Notes on a Nanobody Against Cyclin-G1: Reading an Interface One Mutation at a Time

The target is cyclin-G1, a member of the cyclin family, in a sequence from the mammalian group Laurasiatheria: MTARLRDFAVKDLLSLTQFFGFNTETFSLAVNLLDRVLSKMKVQPRHLGCVGLSCFYLAVKSVEEERTVPLASDLIRISQYRFTVSDLMRMVKIVLDKVCWKVKATTAFQFLQLIIHSFKRTYHLKGGIALILKD
The binder is a nanobody of 117 residues, and this is its starting sequence: QVQLVESGGGLVQSGDSLRLSCTASGRKIIDFDVGWYRQAPGKRRELVADIHWTNETEYADSVKGRFTISRDNTKDTVYLQMNSLKPEDTAVYYCNARELLSDDQYWGKGTQVTVSS

Residues are numbered sequentially along each chain as shown. Structures and outcomes alike come out of a computer model, and no experiment has tested any of them.

The site on the target combines helix residues (R46, H47, C50, V51, D87, R90, M91, I94) with loop residues (M41, K42, V43, Q44, R82, F83). Two features stand out. One is positive charge, from K42, R46, R82 and R90. The other is a greasy patch built from M41, V43, V51, M91 and I94.

The nanobody meets this surface with its three CDR loops. In CDR1, I30 makes a backbone hydrogen bond to R90 and its side chain rests on the same residue. D31 forms a salt bridge with R90, and D33 forms one with R46 plus a hydrogen bond to H47. In CDR2, D50 also pairs with R46, H52 touches R46 and H47, W53 covers C50, D87, R90 and M91, and T54 sits by F83 and D87. In CDR3, L100 and L101 reach the greasy patch, S102 and D103 meet K42, and R98 sits close to R46, positive beside positive. Each step below mutates the best design so far, which we call the reference.

Step 1 is L100Q/S102R/D103E, all in CDR3. This variant is predicted to bind the target far less tightly than the reference, which stays as it is. In the reference, L100 touches H47 and I94, S102 shares a backbone-to-backbone hydrogen bond with K42, and D103 lies against K42. The model cannot place the new side chains reliably, so there are no new contacts to read. One likely problem is R102, which brings positive charge towards K42, but three mutations arrive together and the blame cannot be divided.

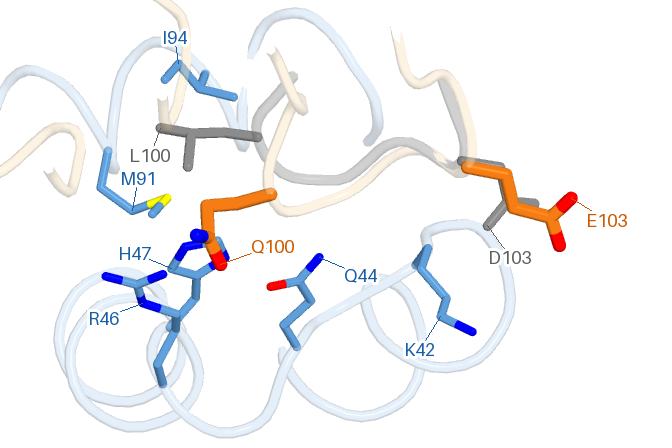
L100Q and D103E laid onto the earlier design's pose, with old side chains in gray, new ones in orange and the target's K42, Q44, R46, H47, M91 and I94 in blue. Here and below, any dashes link polar atoms that lie close in one sampled model; some don't hold up in repeat predictions, and the text doesn't count them.

Step 2 is H52V/T54V/E99R. Predicted binding goes down, and the reference is kept. H52 touches R46 and H47 and hydrogen-bonds to H47; V52 keeps only the contact with R46. V54 touches F83 and D87 just as T54 does, and residue 99 has no steady contact before or after. The backbone hydrogen bond between S102 and K42 also disappears. Valine's side chain cannot hydrogen-bond, which may be part of the cost, though the mutations are not separated here.

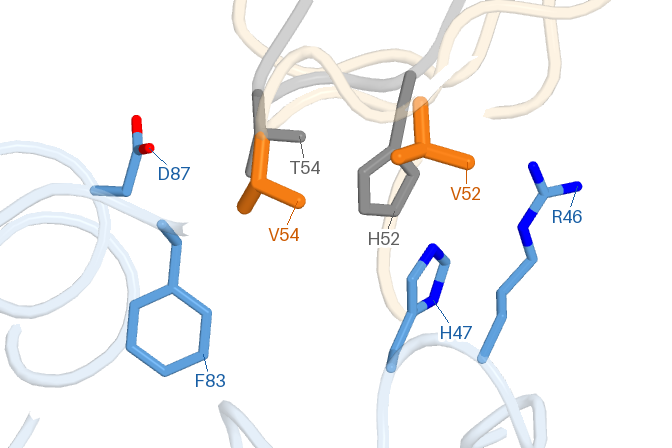
H52V and T54V, with the target's R46, H47, F83 and D87.

Step 3 changes one residue, H52E in CDR2. Verdict: predicted to be neutral for binding, so the reference does not change. E52 still rests on R46 but gives up H52's contact and hydrogen bond with H47. A plausible reading is that a negative side chain beside the positive R46 makes up for what is lost at H47.

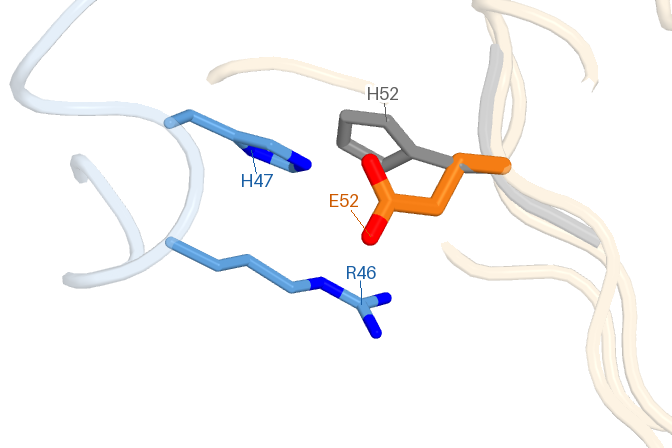
H52E, with the target's R46 and H47.

Step 4 is D103E, alone this time. Here is the call: predicted binding is flat, and the reference stays. D103 lies against K42 in the reference, and E103 does the same. The mutation keeps the negative charge and lengthens the side chain slightly, which probably explains why so little happens. The S102 backbone hydrogen bond with K42 is lost, with no visible penalty.

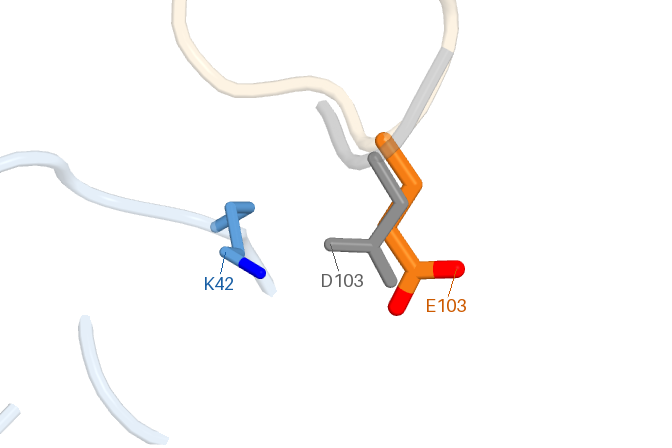
D103E, with the target's K42.

Step 5 is D33F, in CDR1. The variant is predicted to bind far less tightly than the reference, which is retained. D33 does a lot of work: it lies against R46, forms a salt bridge with it and hydrogen-bonds to H47. The model finds no dependable position for F33. Phenylalanine is bulky and uncharged, so it cannot replace the salt bridge, and that is the likeliest reason for the large drop.

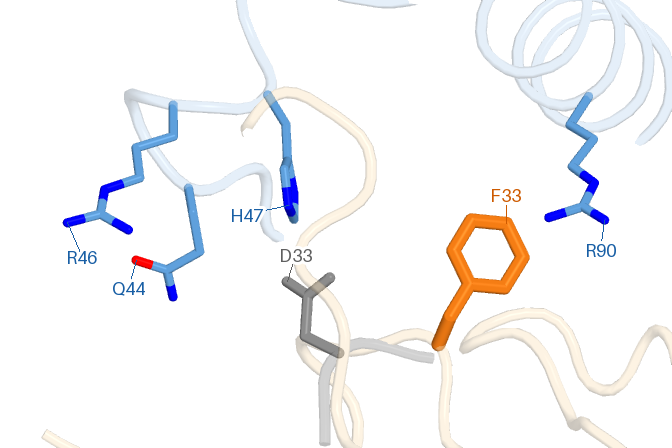
D33F, with the target's Q44, R46, H47 and R90.

Step 6 is H52E/E56I/D103E. Predicted binding goes up, and this variant becomes the new reference. E52 now forms a salt bridge with R46 as well as touching it. E56 has only a marginal contact with R82, while I56 rests on it properly. E103 lies against K42, as D103 does. H52E and D103E are each flat alone, so the gain may come from E56I or from the combination; no step isolates E56I, and the question stays open.

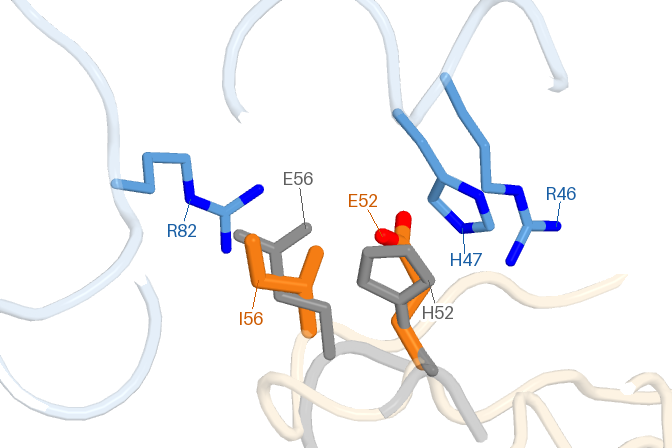
H52E and E56I, with the target's R46, H47 and R82.

Step 7 is I30L/I56L/L101F. Verdict: predicted to be strongly destabilizing for binding, and the reference is kept. Before the change, I30 holds R90, I56 rests on R82, and L101 fills the space among M41, V43, M91 and I94. None of the three new side chains is placed with confidence. All three mutations stay hydrophobic, so lost greasiness is not the issue. The larger ring of F101 may fit poorly, but nothing here separates it from the other two.

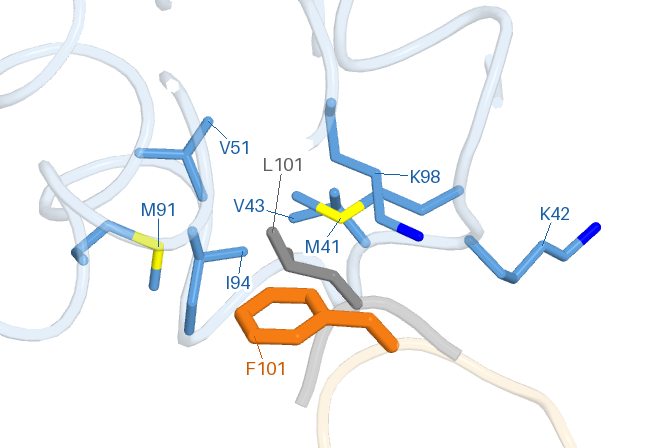
L101F, with the target's M41, K42, V43, V51, M91, I94 and K98.

Step 8 is L101D, a single mutation in CDR3. The call: predicted binding is down, and the reference holds. L101 touches M41, V43, M91 and I94; D101 keeps only M41. It does gain a salt bridge with the target's K98, and W53 gains a backbone hydrogen bond to R90, while the S102 backbone bond with K42 goes. The new polar contacts apparently do not repay the loss of a greasy side chain on a greasy patch.

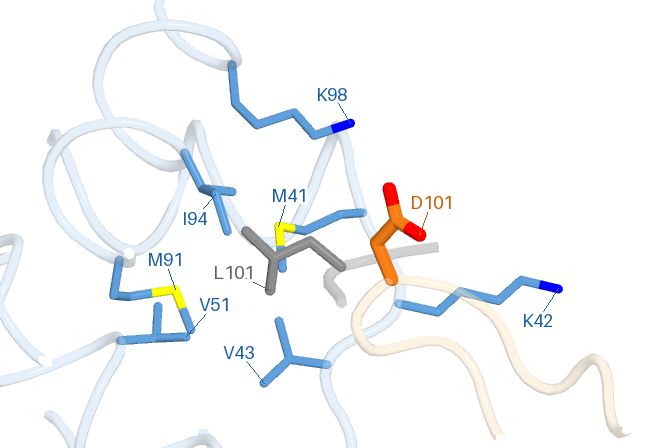
L101D, with the target's M41, K42, V43, V51, M91, I94 and K98.

Step 9 is D31L, in CDR1. This variant is predicted to bind the target far less tightly than the reference, so nothing is carried forward. D31 forms a salt bridge with R90, and L31 has no position the model trusts. Leucine can neither pair with the arginine's charge nor hydrogen-bond to it through its side chain, which probably accounts for the fall.

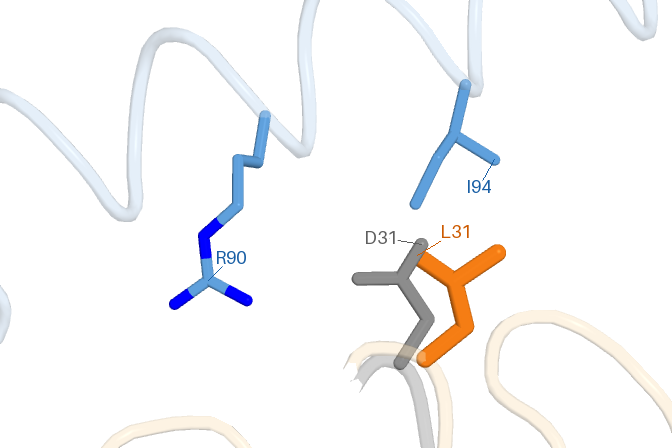
D31L, with the target's R90 and I94.

Step 10 is I30V/E52K/R98L. Predicted binding goes down, by a large margin, and the reference stays. I30 holds R90, E52 has its salt bridge with R46, and R98 sits near R46 with the same charge. The variant's side chains cannot be placed reliably. E52K is the natural suspect, since it swaps an attraction to R46 for a repulsion, but the three mutations are not tested apart in this step.

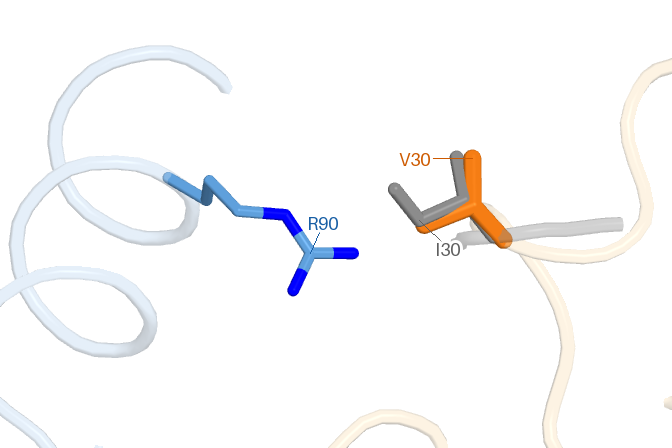
I30V laid onto the earlier design's pose, with the target's R90.

Step 11 is D31N, a second look at position 31. Verdict: predicted to be stabilizing for binding, and the variant becomes the reference. The salt bridge between D31 and R90 is replaced by a hydrogen bond from N31 to R90, and W53 gains a backbone hydrogen bond to R90. Losing a charge pair might be expected to hurt, and the contacts do not fully explain why it helps. They do show that a neutral polar side chain can still serve R90.

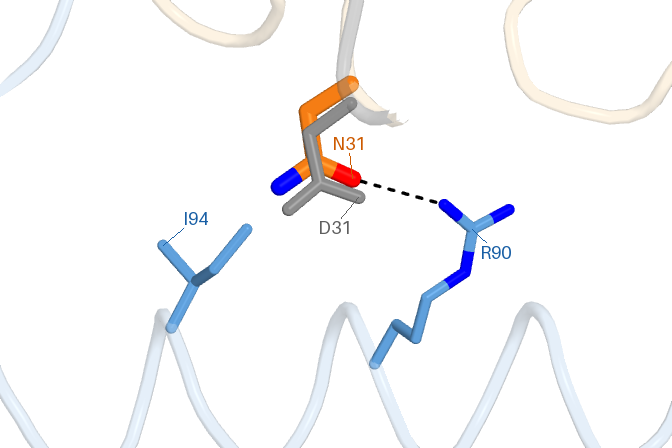
D31N, with the target's R90 and I94.

Step 12 is D50S/T54S/L101I. Here is the call: predicted binding is sharply down, and the reference is unchanged. D50 forms a salt bridge with R46, T54 touches F83 and D87, and L101 sits in the greasy patch. No replacement is placed with confidence. D50S removes a negative charge facing R46, which is a likely contributor, though its share cannot be measured here.

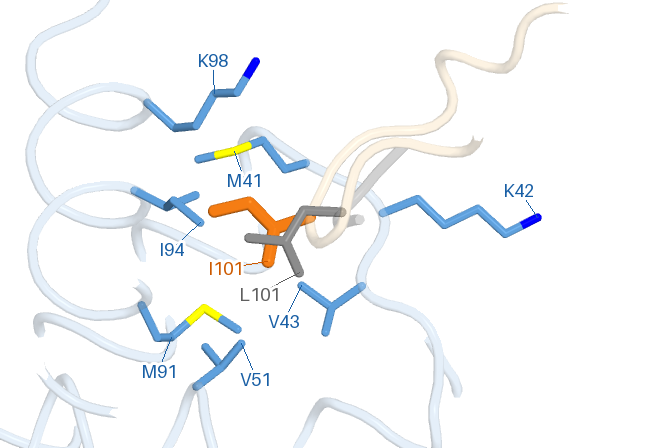
L101I, with the target's M41, K42, V43, V51, M91, I94 and K98.

Step 13 is R98E, in CDR3. The variant is predicted to bind more tightly than the reference and takes its place. R98 sits near R46 with matching positive charge and offers nothing favorable. E98 instead touches Q44 and hydrogen-bonds to it. Removing the repulsion and gaining a polar partner both fit the improvement, and as a single mutation R98E earns the credit.

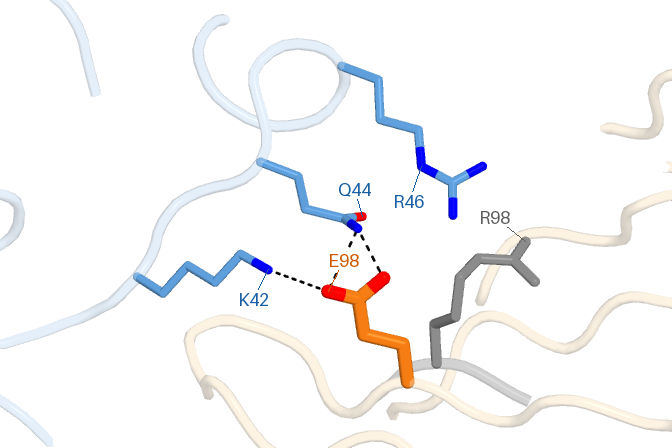
R98E, with the target's K42, Q44 and R46.

Step 14 is L101D again, now on the updated reference. Predicted binding goes down, and the reference is kept. L101 here touches M41, V43, V51 and M91, and D101 keeps only M41. No salt bridge with K98 appears this time. The likely reason is as before: a charged side chain is a poor match for this hydrophobic patch.

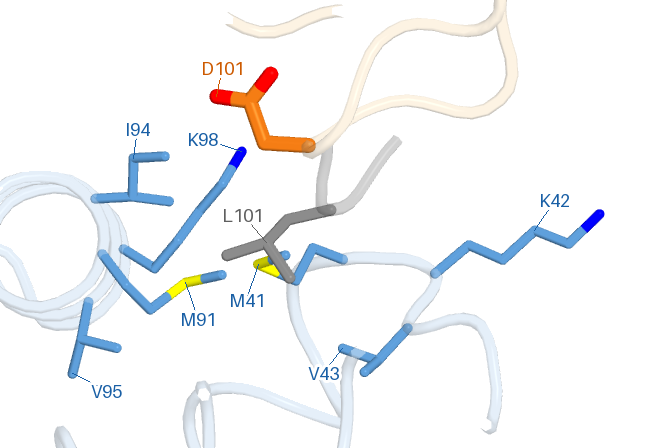
L101D, with the target's M41, K42, V43, M91, I94, V95 and K98.

Step 15 is I30V. Verdict: predicted to be neutral for binding, so the reference stands. V30 keeps the backbone hydrogen bond to R90 but loses the side chain's contact with it. The backbone bond does not depend on the side chain's identity, which may be why the smaller valine is tolerated.

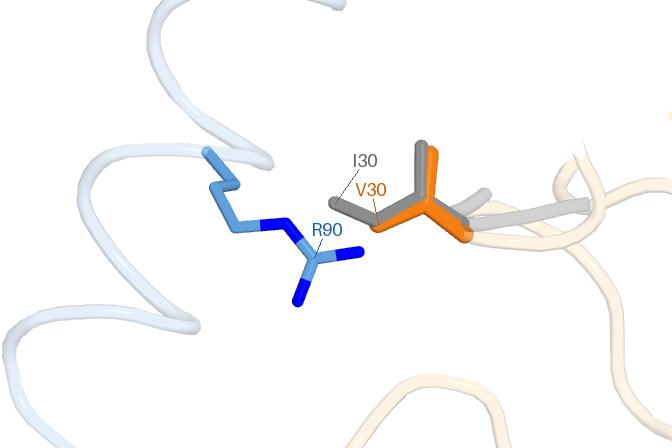
I30V, with the target's R90.

The best design is therefore the reference set at step 13. It carries D31N, H52E, E56I, R98E and D103E, and it is predicted to bind far more tightly than the starting nanobody: QVQLVESGGGLVQSGDSLRLSCTASGRKIINFDVGWYRQAPGKRRELVADIEWTNITEYADSVKGRFTISRDNTKDTVYLQMNSLKPEDTAVYYCNAEELLSEDQYWGKGTQVTVSS

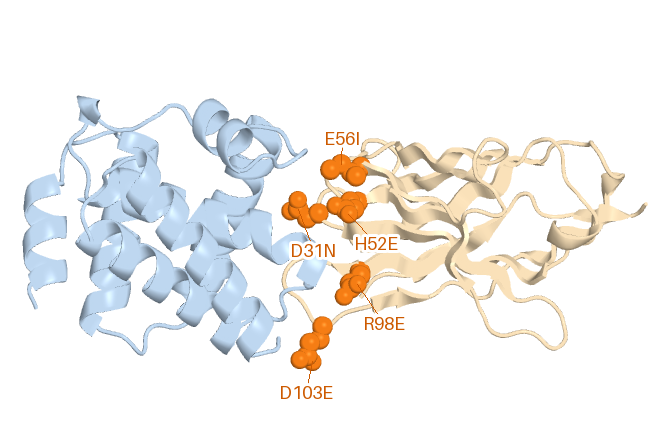
The whole final complex, with the target in pale blue, the binder in pale orange and the side chains that differ from the start as orange spheres.

What do the predictions favor against this target? First, negative side chains facing R46. D33 is the clearest case, since D33F is so costly. D50 and E52 also pair with R46, though D50 is changed only in company and H52E is flat alone. At position 98, glutamate is favored over arginine, and it works through Q44. At 103, aspartate and glutamate serve equally well beside K42.

Second, a greasy side chain at position 101. Leucine suits the patch around M41, V43 and M91, and aspartate loses in both tests. Phenylalanine and isoleucine appear there only within losing combinations, so they remain unsettled. L100 and W53 also cover hydrophobic ground; L100Q fails only in company, and W53 is never changed.

Third, a polar side chain at position 31 for R90. Asparagine is favored over aspartate, and leucine is much worse, so more charge is not always better. At position 30, isoleucine and valine are about equal, with the backbone bond to R90 kept in both. I56 against R82 belongs to a winning combination but is not proven alone.

The things to avoid are acid on the greasy patch, a greasy residue at 31, an aromatic one at 33 and, more tentatively, added positive charge near K42 or R46.